The target is an SGNH hydrolase-type esterase domain-containing protein from Bacteroidota, possibly just one domain of it: MLVRFREDVINLKPKAVVILAGTNDIAENTGSYDPDFTFGNITSMVKLAQANNIKVVLASVLPASAFRWRTSVQDVPNKIMQLNERLKNYAREQKLVYLDYHSALKNDQNGLSEDMAPDGVHPTPAAYKIMASLAQEALRKVLK

The starting binder is a nanobody: EVQLVESGGGLVQAGGSLRLSCVASGITLSGRFMAWYRQPPGNERDWVATIINAGTYYADSVKGRFTVSRDNAKNTLYLQMNSLEPEDTATYYCWDNRKSIWGQGTLVTVSS

Predicted complex (target, then binder):
Amino acid sequence: MLVRFREDVINLKPKAVVILAGTNDIAENTGSYDPDFTFGNITSMVKLAQANNIKVVLASVLPASAFRWRTSVQDVPNKIMQLNERLKNYAREQKLVYLDYHSALKNDQNGLSEDMAPDGVHPTPAAYKIMASLAQEALRKVLK
Amino acid sequence: EVQLVESGGGLVQAGGSLRLSCVASGITLSGRFMAWYRQPPGNERDWVATIINAGTYYADSVKGRFTVSRDNAKNTLYLQMNSLEPEDTATYYCWDNRKSIWGQGTLVTVSS
């Protein structure tokens, strides 16, 4: 995520960005999950955007109960919630708008239902429409 | 035990209107992420409309014609369907995200 952040975001010179990151790290798609390293990368992206006069909305990691392609990763809801608690505290401390997708979308298993995400991770078009509307409300707060 | 019971379906002419109801028991609807889906004959369930605390959201095919709402005092979710078309013919289902619970459905038939 951070490796491409300058090219994919900073160089495009947007007025604002929504940072939604951490799922791939917790799923161990790029190696073992290190919560401090993942948190540090997310906060570094926030700092880099702010240094380039880009307004930041910090989003919670989406709910997930498991990663079906990597069943060796356990305790997925708790790992997500622990990272989200750190992100929420960081947003409060830095006076960032916090976009709490996790609270808005989670089911009772702290994941996405199959009707929201058939594989439990990737949202349906309906779910993306809801997320886009929530993001628009959050972006209005930083652009006013 | 959580139950969702849909009603208000029936036969209606194209261009007409119907109001569907979904009465919930075992949960309180206020603030919950609830939705309407529909299953046309011989097809899979399609999303129709969603209500959450932040607002209401609609499939492109029904936007401007359908309105989802709720009456917290009656613990009831509604779907107001206007300007109905034959393509709206389906069994309509109420759904609760948190419990992943479906109602039994109510049939809507729109004739030409």

The site spans target residues 104 to 137, combining a loop from Lys106 to Met116 with helical residues such as Leu105, Lys129, Ile130 and Leu134. Numbering runs sequentially along each chain, without an antibody scheme; below, residues numbered up to 102 are the binder's, and higher ones are the target's. All structures and outcomes here are computed predictions, and binding was never measured.

Q: What does Lys99→Asn in CDR3 do to the starting design?

A: It brings a large predicted loss. Lys99 lies against target Asp108 and forms a salt bridge with it, whereas the mutant cannot be placed reliably on the target. Short, neutral asparagine probably lacks the reach and charge for that pairing.

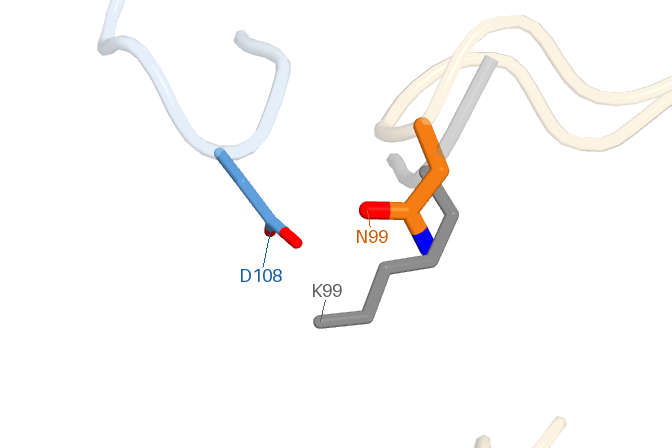
Lys99→Asn near target Asp108, with the old side chain gray, the new one orange and target residues blue. Only one of the repeated predictions is pictured each time, with dashes for its possible hydrogen bonds; some don't hold up in repeat predictions, and the text doesn't count them.

Q: How does the neighboring change, Ser100→Asn, fare?

A: Predicted affinity is about the same, so the starting design remains the running best. Serine grazes target Asn107 and Ser113, while asparagine grazes Ser113 and Asp115. One marginal polar contact seems as good as another here.

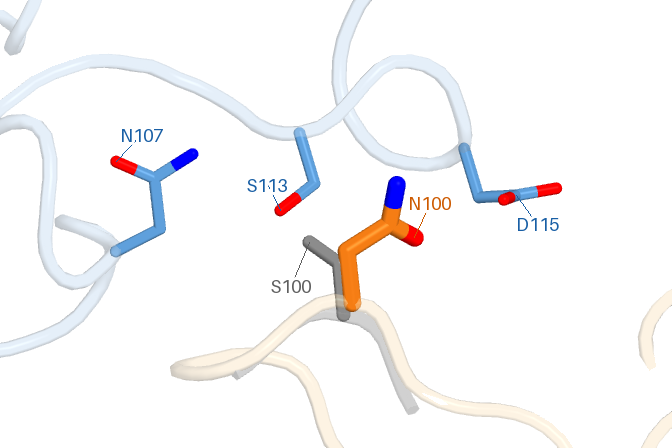
Ser100→Asn beside target Asn107, Ser113 and Asp115.

Q: What happens with Phe33→Trp in CDR1?

A: It is expected to reduce affinity sharply. Phe33 rests on a hydrophobic patch of target Leu105, Met116 and Ile130, and with tryptophan no dependable binding arrangement emerges. The larger double ring may not fit the space.

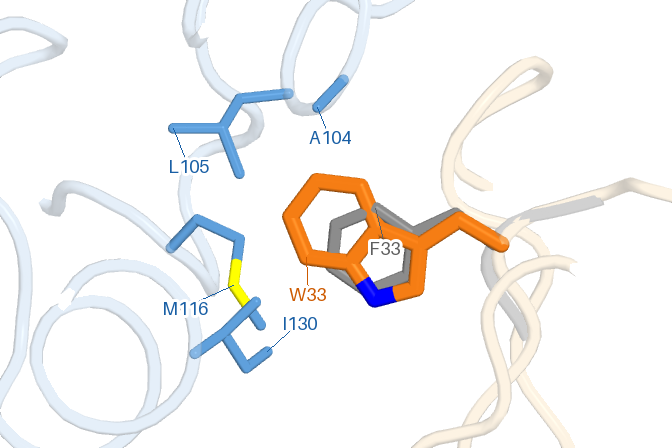
Phe33→Trp with target Leu105, Met116 and Ile130.

Q: What about Trp95→Gly in CDR3?

A: This is predicted to destabilize the complex greatly. Trp95 covers target Ser113, Asp115 and Met116, and without it the binder's position becomes uncertain. Glycine has no side chain, so it presumably leaves a gap against this loop.

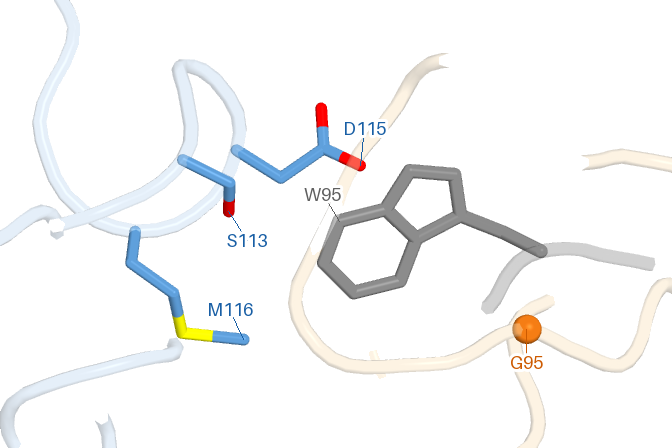
Trp95→Gly facing target Ser113, Asp115 and Met116.

Q: How does the complex respond to Asn97→Arg, also in CDR3?

A: The predicted loss is large. Asn97 hydrogen-bonds to the target backbone at Leu105 and Lys106, but the mutant yields no trustworthy complex. Such bonds demand precise spacing, which the much longer arginine is unlikely to match.

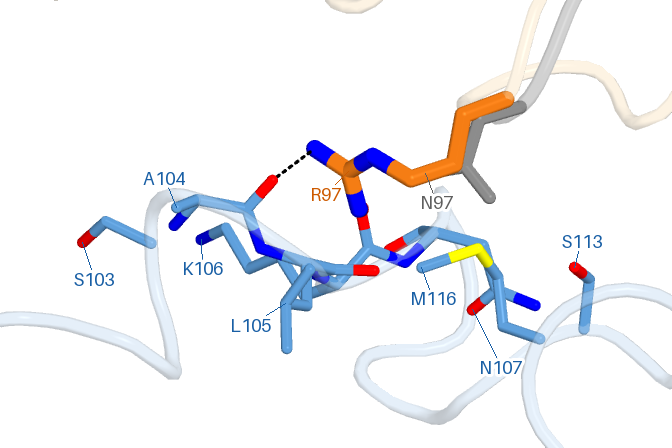
Asn97→Arg among target residues including Leu105, Lys106 and Ser113.

Q: What follows from Thr50→Arg in CDR2?

A: It is predicted to diminish binding. Thr50 sits against target Ile130, while the arginine mutant has no well-defined placement. A long, charged side chain is probably a poor partner for this nonpolar surface.

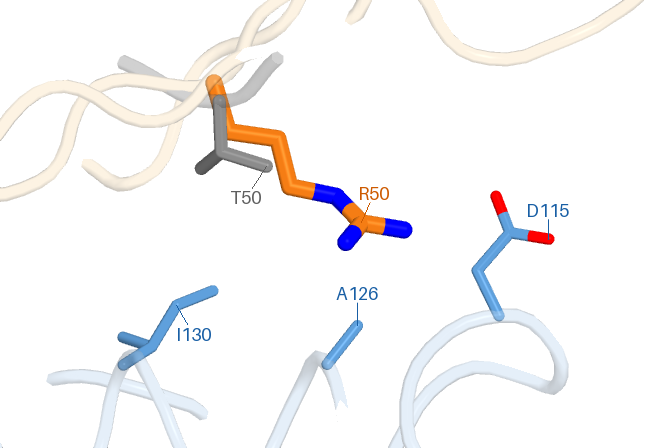
Thr50→Arg near target Asp115, Ala126 and Ile130.

Q: What is the effect of Ala54→Ile in CDR2?

A: Expected affinity hardly moves, and the change is not kept. Isoleucine settles against target Leu134, which alanine only brushes, but binder Thr50 loses its packing with Ile130. The two effects may cancel.

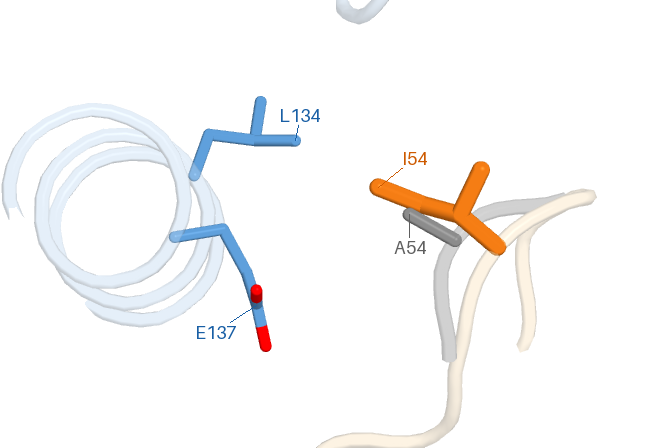
Ala54→Ile beside target Leu134 and Glu137.

Q: How does Ile52→Leu in CDR2 fare?

A: It is expected to enhance affinity, and this mutant becomes the running best. Isoleucine only skims target Ile130, whereas leucine packs against Leu134, perhaps because it branches farther from the backbone.

The surroundings shift too. Binder Trp47 gains contact with Ile130, Tyr57 trades Ile130 for Leu134, and Trp102 gains a hydrogen bond to Asp115. The Asp60 salt bridge to target Lys129 and the Arg98 backbone hydrogen bond to Asp108 are lost.

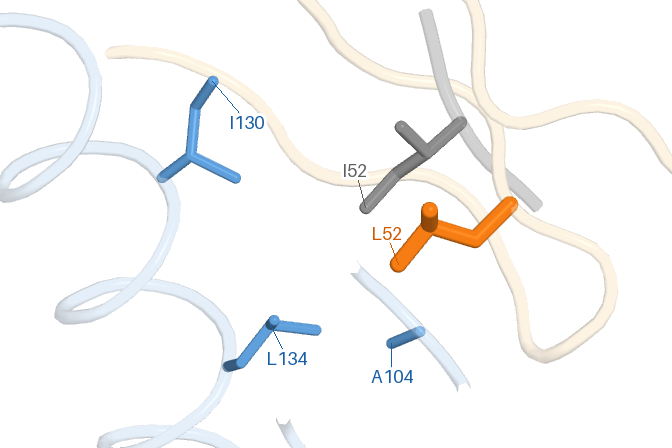
Ile52→Leu with target Ala104, Ile130 and Leu134.

Q: With Leu52 in place, what does Ser100→Asn do?

A: This time it gives a predicted loss. Ser100 now hydrogen-bonds to target Asp115, while asparagine only brushes Ser113 and Asp115. Binder Trp102 also loses its bond to Asp115, and Tyr57 leaves Leu134, although Arg98 and Lys99 add contacts with Asp108. The same change probably costs more because serine now has a bond to lose.

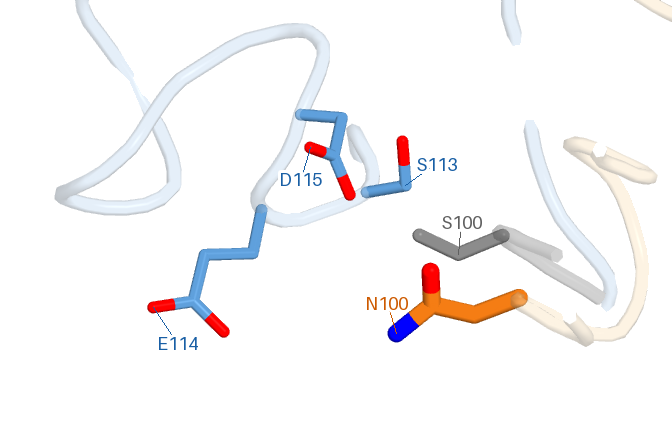
Ser100→Asn near target Ser113, Glu114 and Asp115.

Q: What about Tyr57→Phe in CDR2?

A: Predicted binding is essentially unchanged, so tyrosine stays. It lies across target Ser133, Leu134 and Glu137, while phenylalanine covers Ile130 and Ser133. Binder Leu52 loses Leu134, but the Asp60 salt bridge and Arg98 backbone bond return. The hydroxyl appears dispensable when the ring remains.

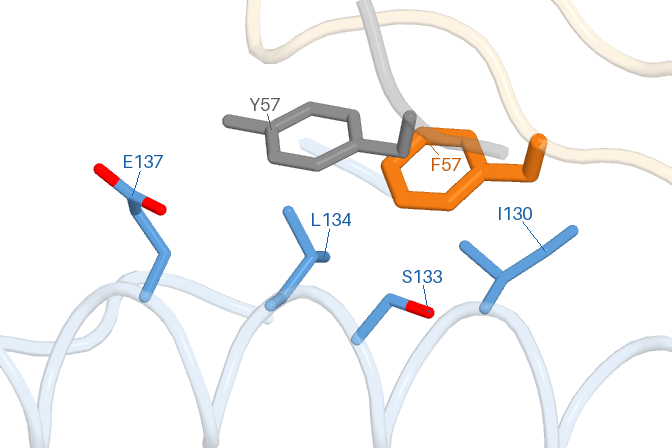
Tyr57→Phe along target Ile130, Ser133, Leu134 and Glu137.

Q: What happens with Phe33→Met?

A: The result is a predicted tie, and Phe33 is retained. Methionine keeps target Leu105 and Met116 but misses Ile130. Other packing on Ile130 and Leu134 thins, while contacts with Asp108 grow. A flexible hydrophobic chain seems an adequate substitute for the ring.

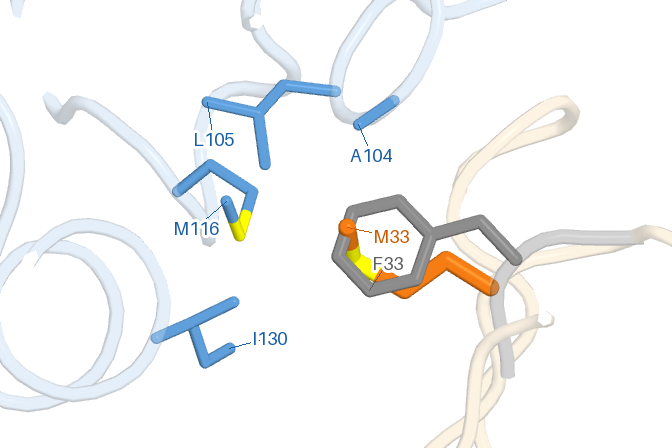
Phe33→Met with target Leu105, Met116 and Ile130.

Q: And with Phe33→Arg?

A: Binding is predicted to diminish steeply. Where phenylalanine contacts target Leu105, Met116 and Ile130, arginine gives no credible docked structure. Burying a charge among those hydrophobic side chains is the likely problem.

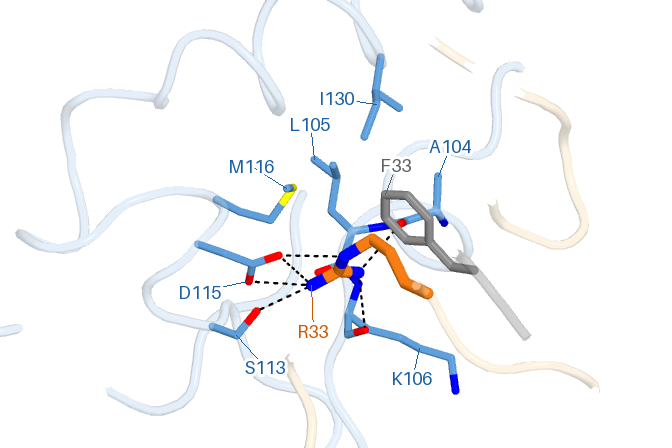
Phe33→Arg among target residues including Leu105, Asp115, Met116 and Ile130.

Q: What does Leu52→Gln do?

A: It is predicted to destabilize the complex severely. Leucine's contact with target Leu134 gives way to an uncertain placement of the whole binder. Glutamine is similar in size, so its polar amide is the likelier cause.

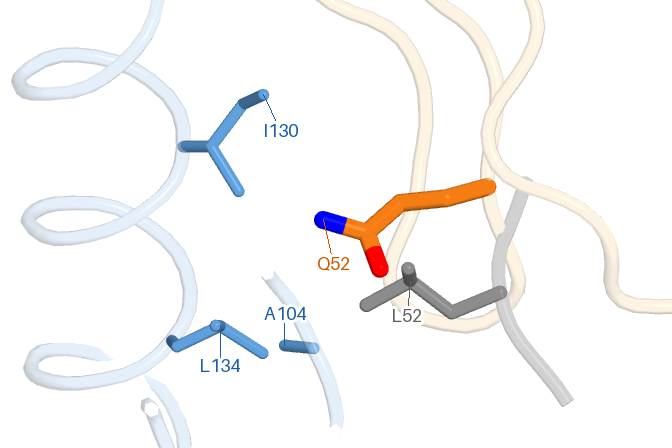
Leu52→Gln near target Ala104, Ile130 and Leu134.

Q: How does the complex respond to Thr50→Val?

A: The change is predicted to boost binding and joins Leu52 in the running best. Threonine by now only grazes target Ile130, and valine packs against it. Swapping a hydroxyl for a methyl keeps the shape and plausibly suits this nonpolar spot, consistent with arginine's predicted loss.

Binder Arg98 and Lys99 also gain contacts with Asp108. Meanwhile Leu52 leaves Leu134, and the hydrogen bonds from Asn97 to Ser113 and from Trp102 to Asp115 disappear.

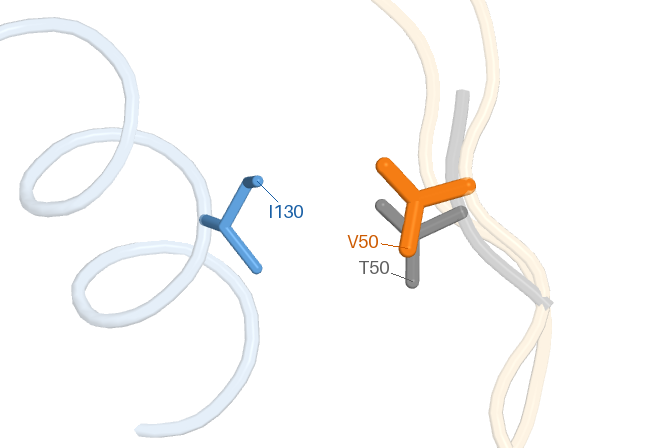
Thr50→Val beside target Ile130.

Q: What follows from Arg98→His in CDR3?

A: It is a predicted gain, carried forward with Val50 and Leu52. Arginine meets target Asp108 through a salt bridge and a backbone hydrogen bond, whereas histidine hydrogen-bonds to it. Binder Leu52 moves from Ala104 back to Leu134, and Asn97 regains its bond to Ser113. The compact ring may let its neighbors sit better, though the contacts do not clearly explain why giving up a salt bridge helps.

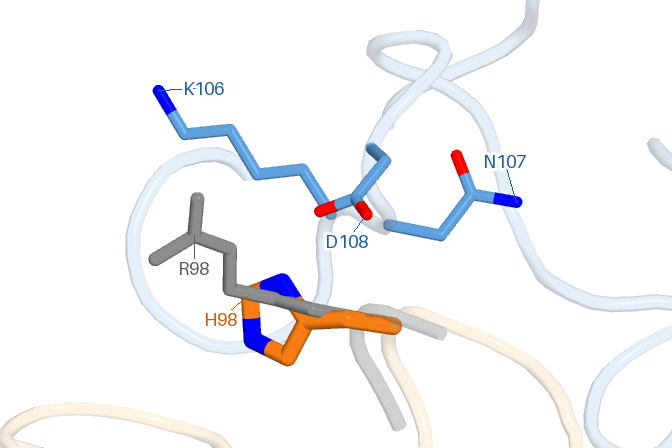
Arg98→His with target Lys106, Asn107 and Asp108.

Q: What is the effect of Arg32→Leu in CDR1?

A: Modelled affinity stays level, and the running best stands. Arginine only just reaches target Asp108, and leucine makes no lasting target contact, though binder His98 gains packing on Asp108. Position 32 looks peripheral.

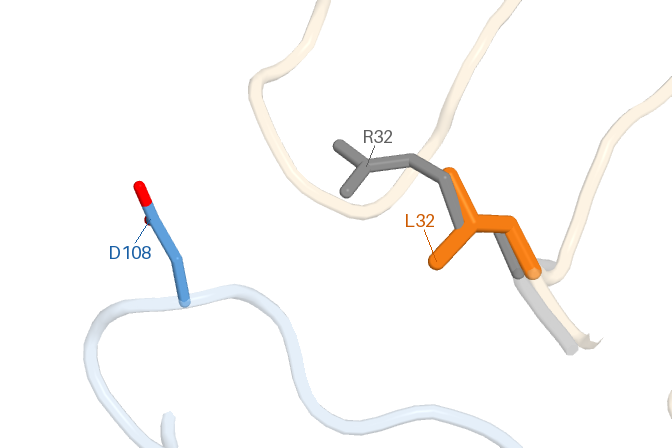
Arg32→Leu near target Asp108.

Q: How does Ser100→Arg fare?

A: It is expected to reduce affinity greatly. Serine lightly touches target Ser113, Glu114 and Asp115, and the mutant finds no reliable fit. Although the nearby acids could attract arginine, there may be too little room for it.

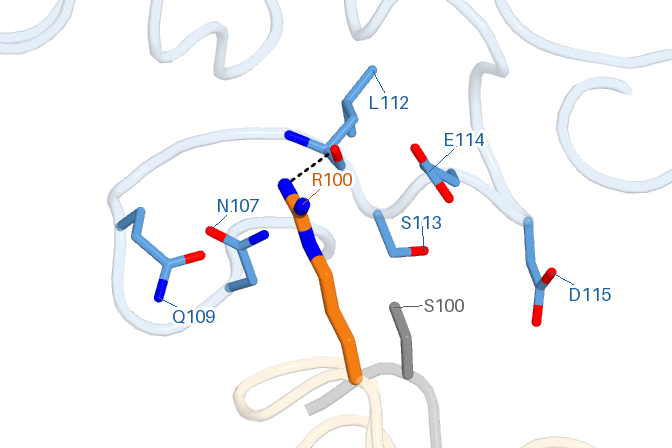
Ser100→Arg among target residues including Ser113, Glu114 and Asp115.

Q: What does Tyr57→Glu do?

A: It causes a large predicted loss. Tyrosine spans target Ser133, Leu134 and Glu137 and hydrogen-bonds to Glu137. Glutamate instead contacts Lys129 and bonds to Ser133. Binder Leu52 and His98 pick up contacts, but Trp47 loses its bond to the Ala126 backbone and its packing on Ile130. Since phenylalanine is tolerated, the likely causes are the missing ring and repulsion from Glu137.

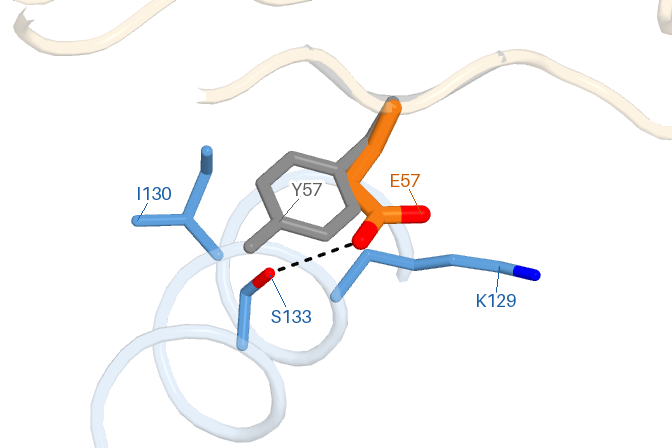
Tyr57→Glu with target Lys129, Ile130 and Ser133, the old binder overlaid on the new pose.

The overall best design combines Ile52→Leu, Thr50→Val and Arg98→His, a large predicted gain over the start with a confidently modelled interface: EVQLVESGGGLVQAGGSLRLSCVASGITLSGRFMAWYRQPPGNERDWVAVILNAGTYYADSVKGRFTVSRDNAKNTLYLQMNSLEPEDTATYYCWDNHKSIWGQGTLVTVSS

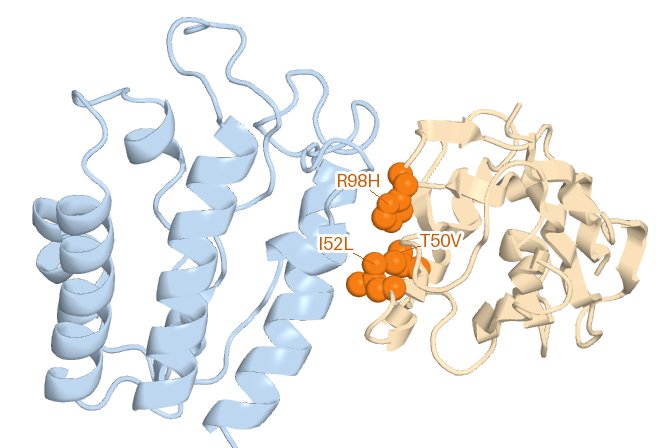
The whole final complex, with the target pale blue, the binder pale orange and the changed side chains as orange spheres.

Against this target, the predictions favor well-fitted hydrophobic side chains over Leu105, Met116, Ile130 and Leu134. On the binder, that means phenylalanine or methionine at 33, valine at 50, leucine at 52 and an aromatic ring at 57. Framework Trp47 adds packing and Asp46 pairs with target Lys129, although neither is varied here.

Along the target's loop, the predictions favor Trp95 against Asp115 and Met116, with the untested Trp102 also meeting Asp115. Polar partners complete the interface: Asn97 for the target backbone, and His98 and Lys99 for Asp108. A small serine suits position 100.

They disfavor arginine at binder positions 33, 50, 97 and 100, tryptophan at 33, glutamine at 52 and glutamate at 57, as well as removing the ring at 95 or replacing Lys99 with a short, neutral side chain.